The target was the bacterial small ribosomal subunit protein bS6: MASSYRAIVVLNPTLGDEGLTALTDSIKAKVESSATIDSLDVLGMKQLAYEIEDQRNGYYVQINFTAEGDFPSELERVLNITDGVLRYLVVRIGE

The starting binder was an antibody Fv with a heavy and a light chain: VH: QITLKESGPTLVKPTQTLTLTCTFSGFSLTISKVAVSWIRQPPGKALEWLASIGSSDNKDYNPSLKSRLTVTKDTSKNQVVLTMTNMDPVDTATYYCARLTEEALDYWGQGTLVTVSS VL: DIQMTQSPSSLSTSVGDRVTITCRASQDVIIELAWYQQKPGKAPKLLIYDIIRLQSGVASRFSGSGSGTDFTFTISSLQPEDVATYFCQQADEDPLTFGQGTKLEIK

Backbone model:
């Protein structure tokens, strides 16, 4: 049974414009391989309320997707080990 | 074991400057991904964030109070100091220091009540 | 600034009941939304962070949910020790802001 999810991924700004685009595209491709992307929004740079490795900004990407089975958990696992990802959150969104 | 404790005067007269010290243990502001925040709570009212200071000496202040606030740290003593100028009876509150991480304000001091009165 | 509006302001219910408290933000909070418990005369205690994540050492009857501007805190089965004031807090942007609180009592 398919459910709707929202992934928020915060990327390290030190990757630069090319690196940020490449990593965003890589994450998009991973989601597309096993789920249906309902929307992808680059929210852009946001100032963080806290500091990670002297960074007060993160590059925010929001992906709404529809998936079956355990893909959301697989996405979390992949994001957790992906260089350049500072944070992520995957939540189920309901009706 | 992470702890924080507020110290300073409990009674301050109007127009005086309040100086509070947060002494903490179990973590350091030298190399960790943490900050120390000051938060106050007037009796029976909501919590209000005042200021934060992080490991890289970045400082953030509540814009509505920024002209009255200074936050500093002494990392060798594990202390953070808040200074608030021109105190007024409306500033009567319990003042807390707390640790800010990416997880939120995860450890809090017990708080100290500061009364501003003639 | 992001304003956090909490409801209800107070709630009285029975041991064993499901409790739901809501927070509405004046603009989107993307990740950094937390819930705290505060008992009289005590400092707040962090229960939930990043909308859904349970702080270490916190009972599993507590949970959080929501997205965008609407967030919910739930106690699945109220216990006597859960009598307290509960409030949300956002750290999506400075200034950090808190909800006004919900006072929870037992009938």
């Amino acid at each position: 049974m398919a459910s709707s999810y929202r992934a928020i991924v915060v990327l390290n700004p030190t990757l630069g414009d090319e690196g940020l685009t490449a990593l965003t595209d890589s994450i998009k491709a991973k989601v597309e391989s096993s789920a249906t992307i309902d929307s992808l929004d680059v929210l852009g740079m946001k100032q963080l309320a806290y500091e990670i490795e002297d960074q007060r900004n993160g590059y925010y990407v929001q992906i709404n997707f529809t998936a079956e089975g355990d893909f959301p958990s697989e996405l979390e696992r992949v994001l957790n080990i992906t260089d350049g990802v500072l944070r992520y959150l995957v939540v189920r969104i309901g009706e | 074991q992470i702890t924080l404790k507020e110290s300073g005067p409990t009674l301050v007269k109007p127009t005086q400057t309040l100086t509070l010290t947060c002494t903490f243990s179990g973590f350091s502001l030298t190399i960790s991904k943490v900050a120390v925040s000051w938060i106050r709570q007037p009796p029976g009212k909501a919590l209000e964030w005042l200021a934060s200071i992080g490991s890289s000496d970045n400082k953030d202040y509540n814009p509505s109070l920024k002209s009255r606030l200074t936050v500093t740290k002494d990392t060798s003593k594990n202390q953070v100091v808040l200074t608030m100028t021109n105190m007024d009876p409306v500033d009567t509150a319990t003042y807390y220091c707390a640790r800010l991480t990416e997880e939120a304000l995860d450890y809090w001091g017990q708080g100290t009540l500061v009364t501003v009165s003639s | 600034d992001i304003q956090m509006t909490q409801s209800p302001s107070s709630l009285s219910t029975s041991v064993g009941d499901r409790v739901t408290i809501t927070c509405r933000a004046s603009q989107d909070v993307i990740i950094e939304l937390a819930w705290y418990q505060q008992k009289p005369g005590k400092a707040p205690k962090l229960l939930i962070y990043d909308i859904i994540r349970l702080q270490s050492g916190v009972a599993s009857r507590f949970s959080g949910s929501g997205s965008g501007t609407d967030f919910t805190f739930t106690i699945s089965s109220l216990q006597p020790e859960d009598v307290a004031t509960y409030f949300c807090q956002q750290a999506d942007e400075d200034p950090l802001t808190f909800g006004q609180g919900t006072k929870l009592e037992i009938k």

The site lay across the target's strands and a neighboring loop. The strands presented hydrophobic side chains such as I8, L43, L89 and V91 alongside Y60 and the basic R6, K46 and R87, while the loop carried A49, Y50, I52, R56 and the acidic E51, E53 and D54. At the start, the light chain covered the strands and the heavy chain mostly faced the loop.

Binder residues are marked heavy or light, and unmarked residues belong to the target. Numbering runs sequentially along each chain and follows no antibody scheme. Every structure and verdict here is a prediction from a modeled interface, and nothing was measured. Each candidate was built on the best design so far, called the parent, and compared with it.

Variant light I30L, in CDR-L1, was predicted to behave as an improved binder. The isoleucine had rested against I8, K46 and Y60, and the leucine kept the latter two while trading I8 for L43. Elsewhere, light D28 gained a salt bridge to R6 and heavy S55 a hydrogen bond to E51, while heavy K33 left I52 and light D92 lost its backbone hydrogen bond to K46. Moving the side chain's branch away from the backbone may have let it fit this patch better. This candidate became the parent.

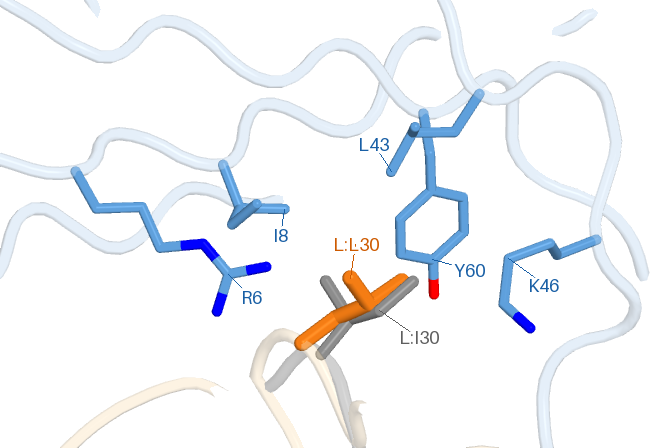
Light I30L, with the old side chain in gray, the new one in orange, and target residues R6, I8, L43, K46 and Y60 in blue. In every panel, a dashed line is a polar contact in that particular model; the text counts only contacts that most of the models share.

Predicted binding after light R53I, in CDR-L2, was weaker. The arginine had donated a hydrogen bond to the backbone of Y88, whereas the isoleucine found no lasting contact. A short nonpolar side chain probably lacked both the reach and the chemistry, and the parent kept its arginine.

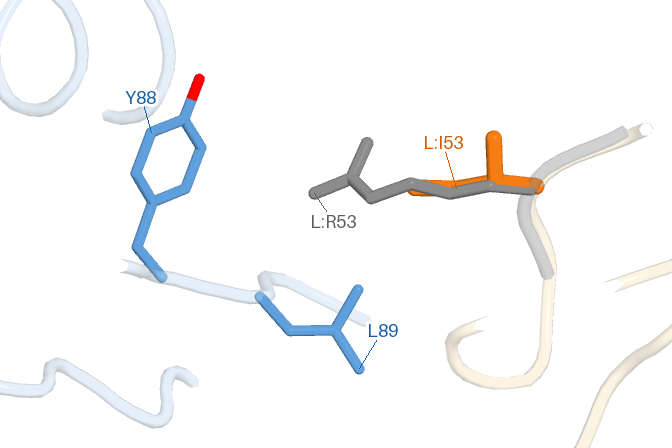
Light R53I beside target residues Y88 and L89.

After heavy S32K, in CDR-H1, the binder was expected to hold the target about as tightly as the parent did. The serine had only grazed E51, E53 and D54, and the lysine only grazed E51. A positive charge looks attractive beside an acidic loop, but no salt bridge formed, and the substitution was not kept.

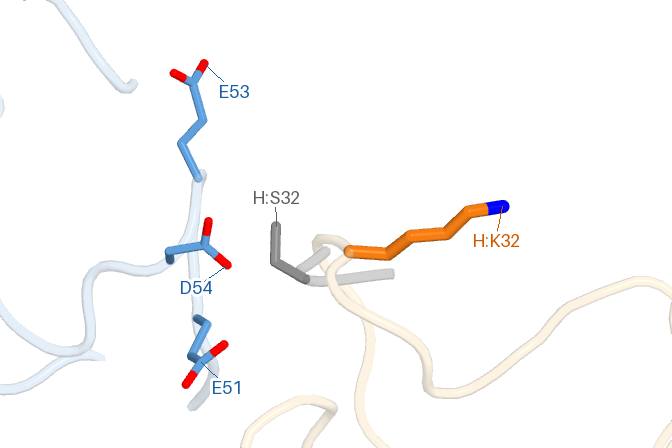
Heavy S32K near target residues E51, E53 and D54.

With heavy D60Y introduced in CDR-H2, the computed affinity held steady. The aspartate's salt bridge to R56 gave way to a tyrosine that lay against E51 and R56 and hydrogen-bonded to E51. Heavy S56 added contacts with E51 and D54, and heavy E102 a hydrogen bond to Y50, but heavy S55 lost its bond to E51. Gains and losses seem to have canceled, leaving the parent in place.

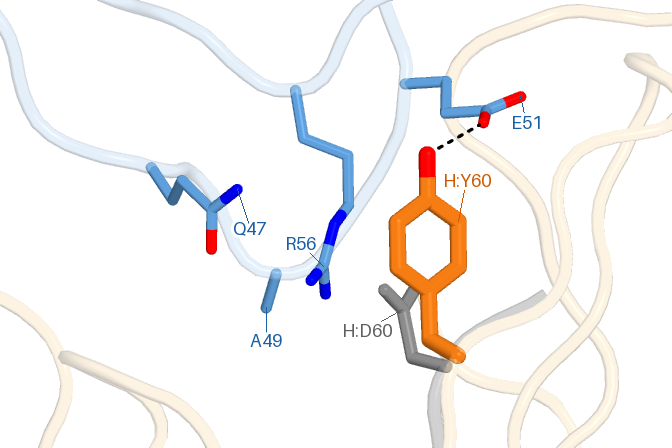
Heavy D60Y with target residues Q47, A49, E51 and R56.

Heavy K33G, in CDR-H1, was modeled as a probable improvement. In the parent the lysine merely brushed E51, but the glycine made a backbone-to-backbone hydrogen bond with it, and neighboring heavy S32 gained one to the backbone of D54. Shedding a long, underused side chain and gaining flexibility may have let the two loops settle together. The glycine joined light L30 in the new parent.

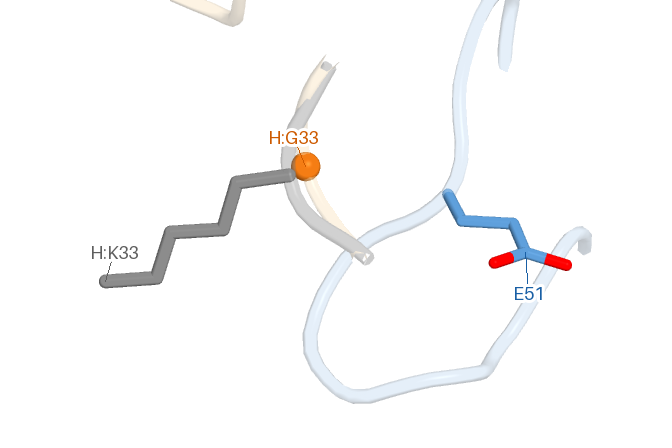
Heavy K33G next to target residue E51.

Variant light I52M, in CDR-L2, behaved in the model as a compromised binder. The isoleucine had sat firmly against L89 and V91, while the methionine made only glancing contact with L89, V90 and V91. Both are hydrophobic, so the difference probably came from shape, with the flexible methionine filling the space less well. The isoleucine stayed.

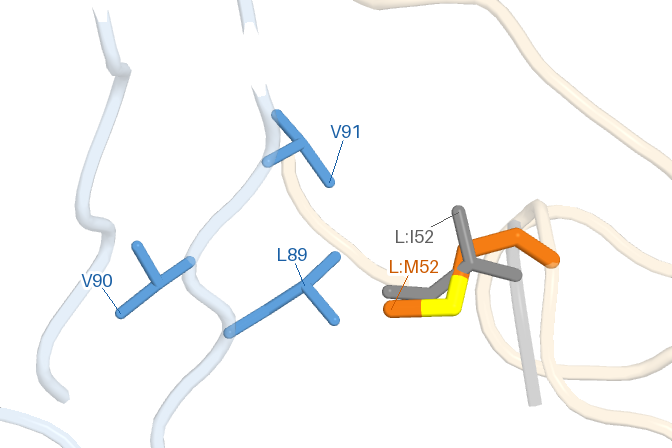
Light I52M against target residues L89, V90 and V91.

Predicted binding after light L30V was much weaker. The valine touched I8, L43 and Y60 but gave up the leucine's contact with K46, and the salt bridge between light D28 and R6 disappeared. A new backbone hydrogen bond from heavy E102 to Y50 and packing of light E32 against R87 did not compensate. Valine is shorter and, like the original isoleucine, branches close to the backbone, which may be a poor shape here. The parent was retained.

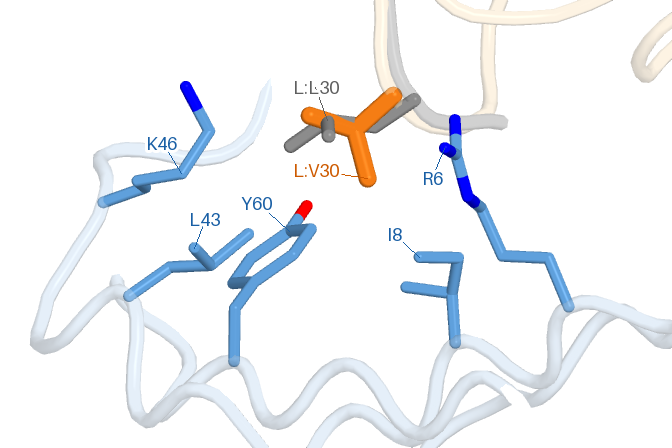
Light L30V among target residues R6, I8, L43, K46 and Y60.

After heavy S32Y, light E32Y and light I52L together, the binder was predicted to hold on far more loosely than the parent. The heavy tyrosine lay against E51 and D54 without the serine's hydrogen bonds to them. In CDR-L1, the light tyrosine exchanged a salt bridge with R87 for packing and a hydrogen bond with Y60, while light L52 still met L89 and V91. Heavy E103 also gained contact with A49 as heavy E102 lost Y50. The missing polar bonds are a plausible cause, but no substitution could be blamed individually, and none was kept.

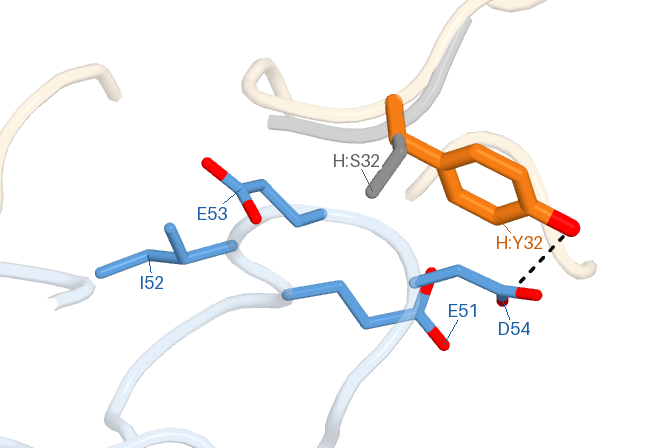
Heavy S32Y with target residues E51, I52, E53 and D54.

With light L30Q introduced, the modeled affinity fell. Like the valine, the glutamine met I8, L43 and Y60 but not K46, and heavy E102 again gained a backbone hydrogen bond to Y50. Glutamine has length, but its polar amide probably suited this largely hydrophobic patch less well than leucine, which remained in the parent.

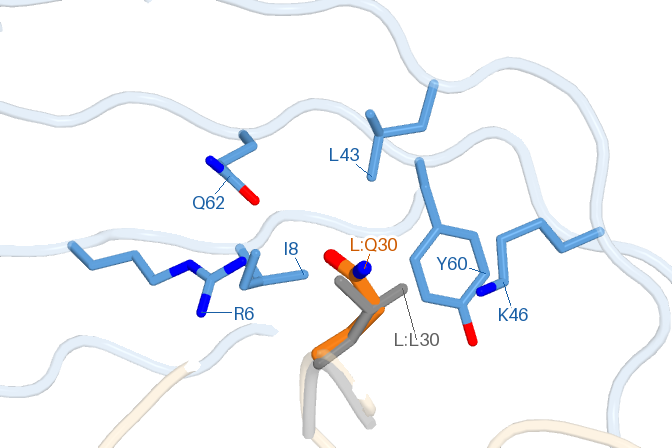
Light L30Q among target residues R6, I8, L43, K46, Y60 and Q62.

The combination of light L30F, light Q55F and light D94L came out as a probable improvement in predicted binding. The phenylalanine spanned I8, L43, K46 and Y60, uniting the contacts of the earlier isoleucine and leucine. In CDR-L3, light D94 had only skimmed Q47, and its leucine replacement settled against A49. Light position 55, in CDR-L2, had no stable target contact before or after.

Across the interface, heavy S32 added a hydrogen bond to D54 and heavy E102 came to rest against I52 and R87, while heavy G33 and heavy S55 lost their hydrogen bonds to E51. Broader hydrophobic coverage may explain the gain, though the substitutions were not tested separately. All three passed into the new parent.

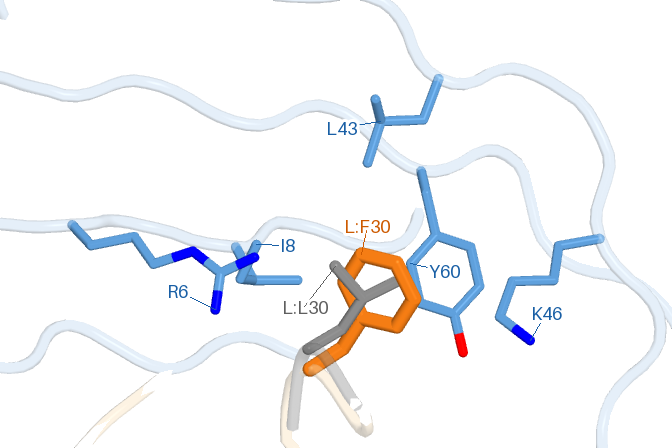
Light L30F among target residues R6, I8, L43, K46 and Y60.

Variant heavy E102K, in CDR-H3, was predicted to be equivalent to the parent. The glutamate had lain against Y50, I52 and R87, and the lysine retained Y50 and R87. Tolerance of a charge reversal suggests that this position worked mainly through the carbon stretch the two side chains share. The glutamate was left in place.

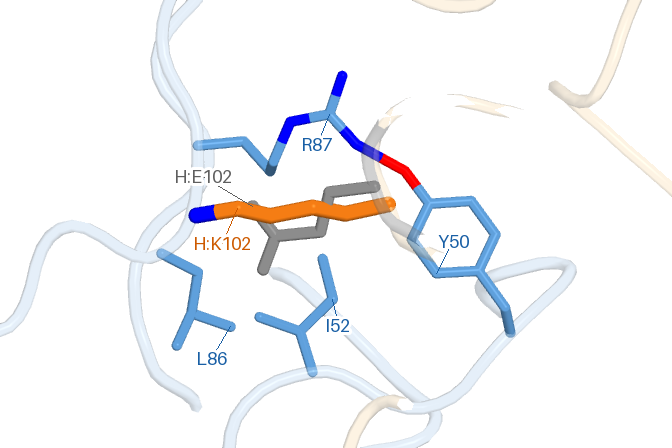
Heavy E102K with target residues Y50, I52, L86 and R87.

Computed binding after light A91S, in CDR-L3, was about the same. Alanine and serine both made only faint contact with A49 and Y50, and heavy E102 gained a salt bridge to R87 while losing its packing against I52. The added hydroxyl apparently found little to do, and the parent did not change.

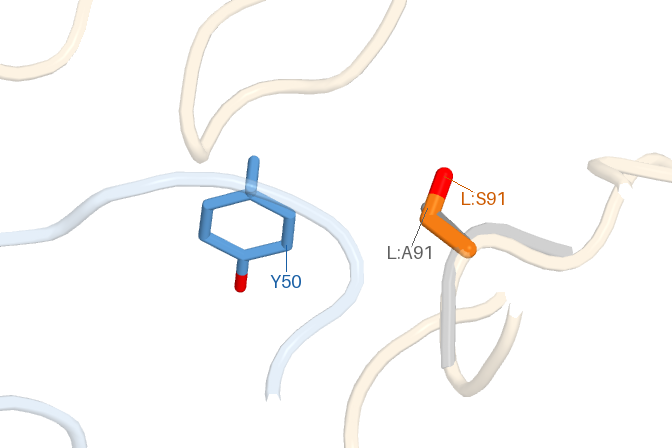
Light A91S near target residue Y50.

After heavy G33Y, heavy S56R and light D92P, the binder was expected to grip the target much more loosely than the parent. In CDR-H2, the arginine replaced a hydrogen bond to E51 with salt bridges to E51 and D54, while heavy Y33, like the glycine in this parent, hardly met E51. In CDR-L3, the proline gave up the salt bridge to K46 and only brushed Q47 and A49.

Light R53 also lost a salt bridge it had by then formed with the helix residue E76, heavy S32 lost its bond to the D54 backbone, and heavy E102 swapped packing against R87 for a backbone hydrogen bond. The losses seem to have outweighed the new charge pairs, although each substitution's share is unknown. The set was dropped.

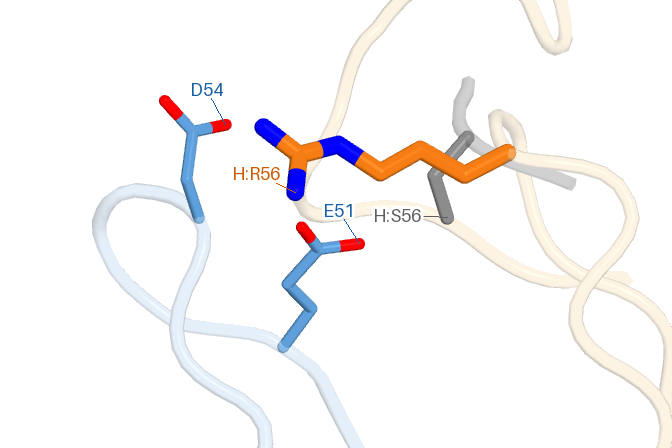
Heavy S56R beside target residues E51 and D54.

With light R53M introduced, the predicted affinity dropped. The salt bridge to E76 vanished and the methionine made no persistent contact, although heavy E102 gained a backbone hydrogen bond to R87. Since isoleucine had also done worse here, arginine's charged, hydrogen-bonding tip was probably what mattered. The arginine stayed.

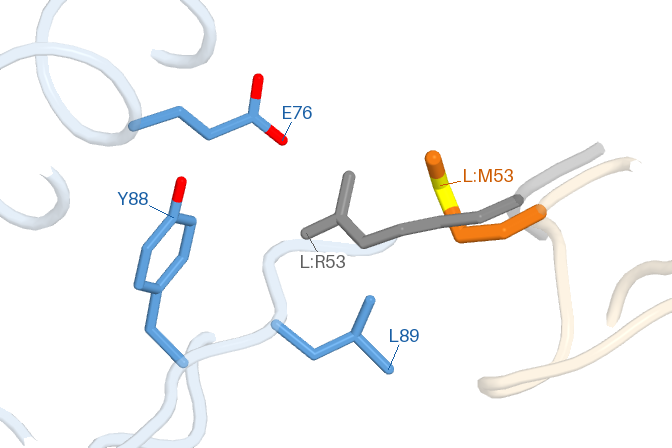
Light R53M with target residues E76, Y88 and L89.

Heavy S56K was modeled as a probable wash. The serine's hydrogen bond to E51 was replaced by a salt bridge from the lysine to D54, apparently an even trade of one polar contact for another. The substitution was not carried forward.

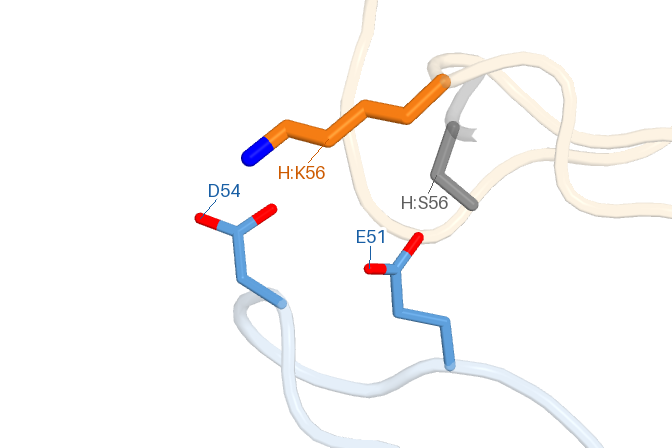
Heavy S56K beside target residues E51 and D54.

The best design overall, predicted to bind far better than the start, differed from it by heavy K33G and light I30F, Q55F and D94L: VH: QITLKESGPTLVKPTQTLTLTCTFSGFSLTISGVAVSWIRQPPGKALEWLASIGSSDNKDYNPSLKSRLTVTKDTSKNQVVLTMTNMDPVDTATYYCARLTEEALDYWGQGTLVTVSS VL: DIQMTQSPSSLSTSVGDRVTITCRASQDVFIELAWYQQKPGKAPKLLIYDIIRLFSGVASRFSGSGSGTDFTFTISSLQPEDVATYFCQQADELPLTFGQGTKLEIK

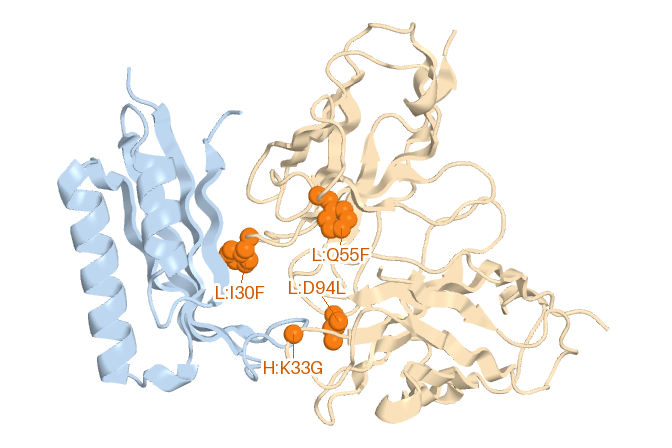
The whole final complex, with the target in pale blue, the binder in pale orange, and side chains that differ from the start as orange spheres.

On this target's strands, the predictions favored well-fitted hydrophobic side chains. Light position 30 did best with a sizable nonpolar residue against I8, L43, K46 and Y60: leucine beat isoleucine, glutamine and especially valine, and phenylalanine belonged to the best combination. Light I31, light I51 and light I52 covered the area around L89, with methionine a poorer choice at light 52. Light L94 added contact with A49, though its own contribution was not isolated.

Around that core, the predictions favored keeping complementary charges. The clearest case was light R53, which reached E76 and should not be traded for isoleucine or methionine. The best design also paired light D28 with R6, light E32 and light D50 with R87, and light D92 with K46. Candidates that replaced light E32 or light D92 fared far worse, albeit alongside other substitutions.

At the acidic loop, the predictions favored glycine over lysine at heavy 33, with serines at heavy 32 and 56 sufficient to hydrogen-bond to D54 and E51. Lysine at heavy 32, 56 or 102 and tyrosine at heavy 60 brought no advantage, and tyrosines at heavy 32 or 33 appeared only in much poorer combinations. A close fit to this loop seemed to count for more than added positive charge.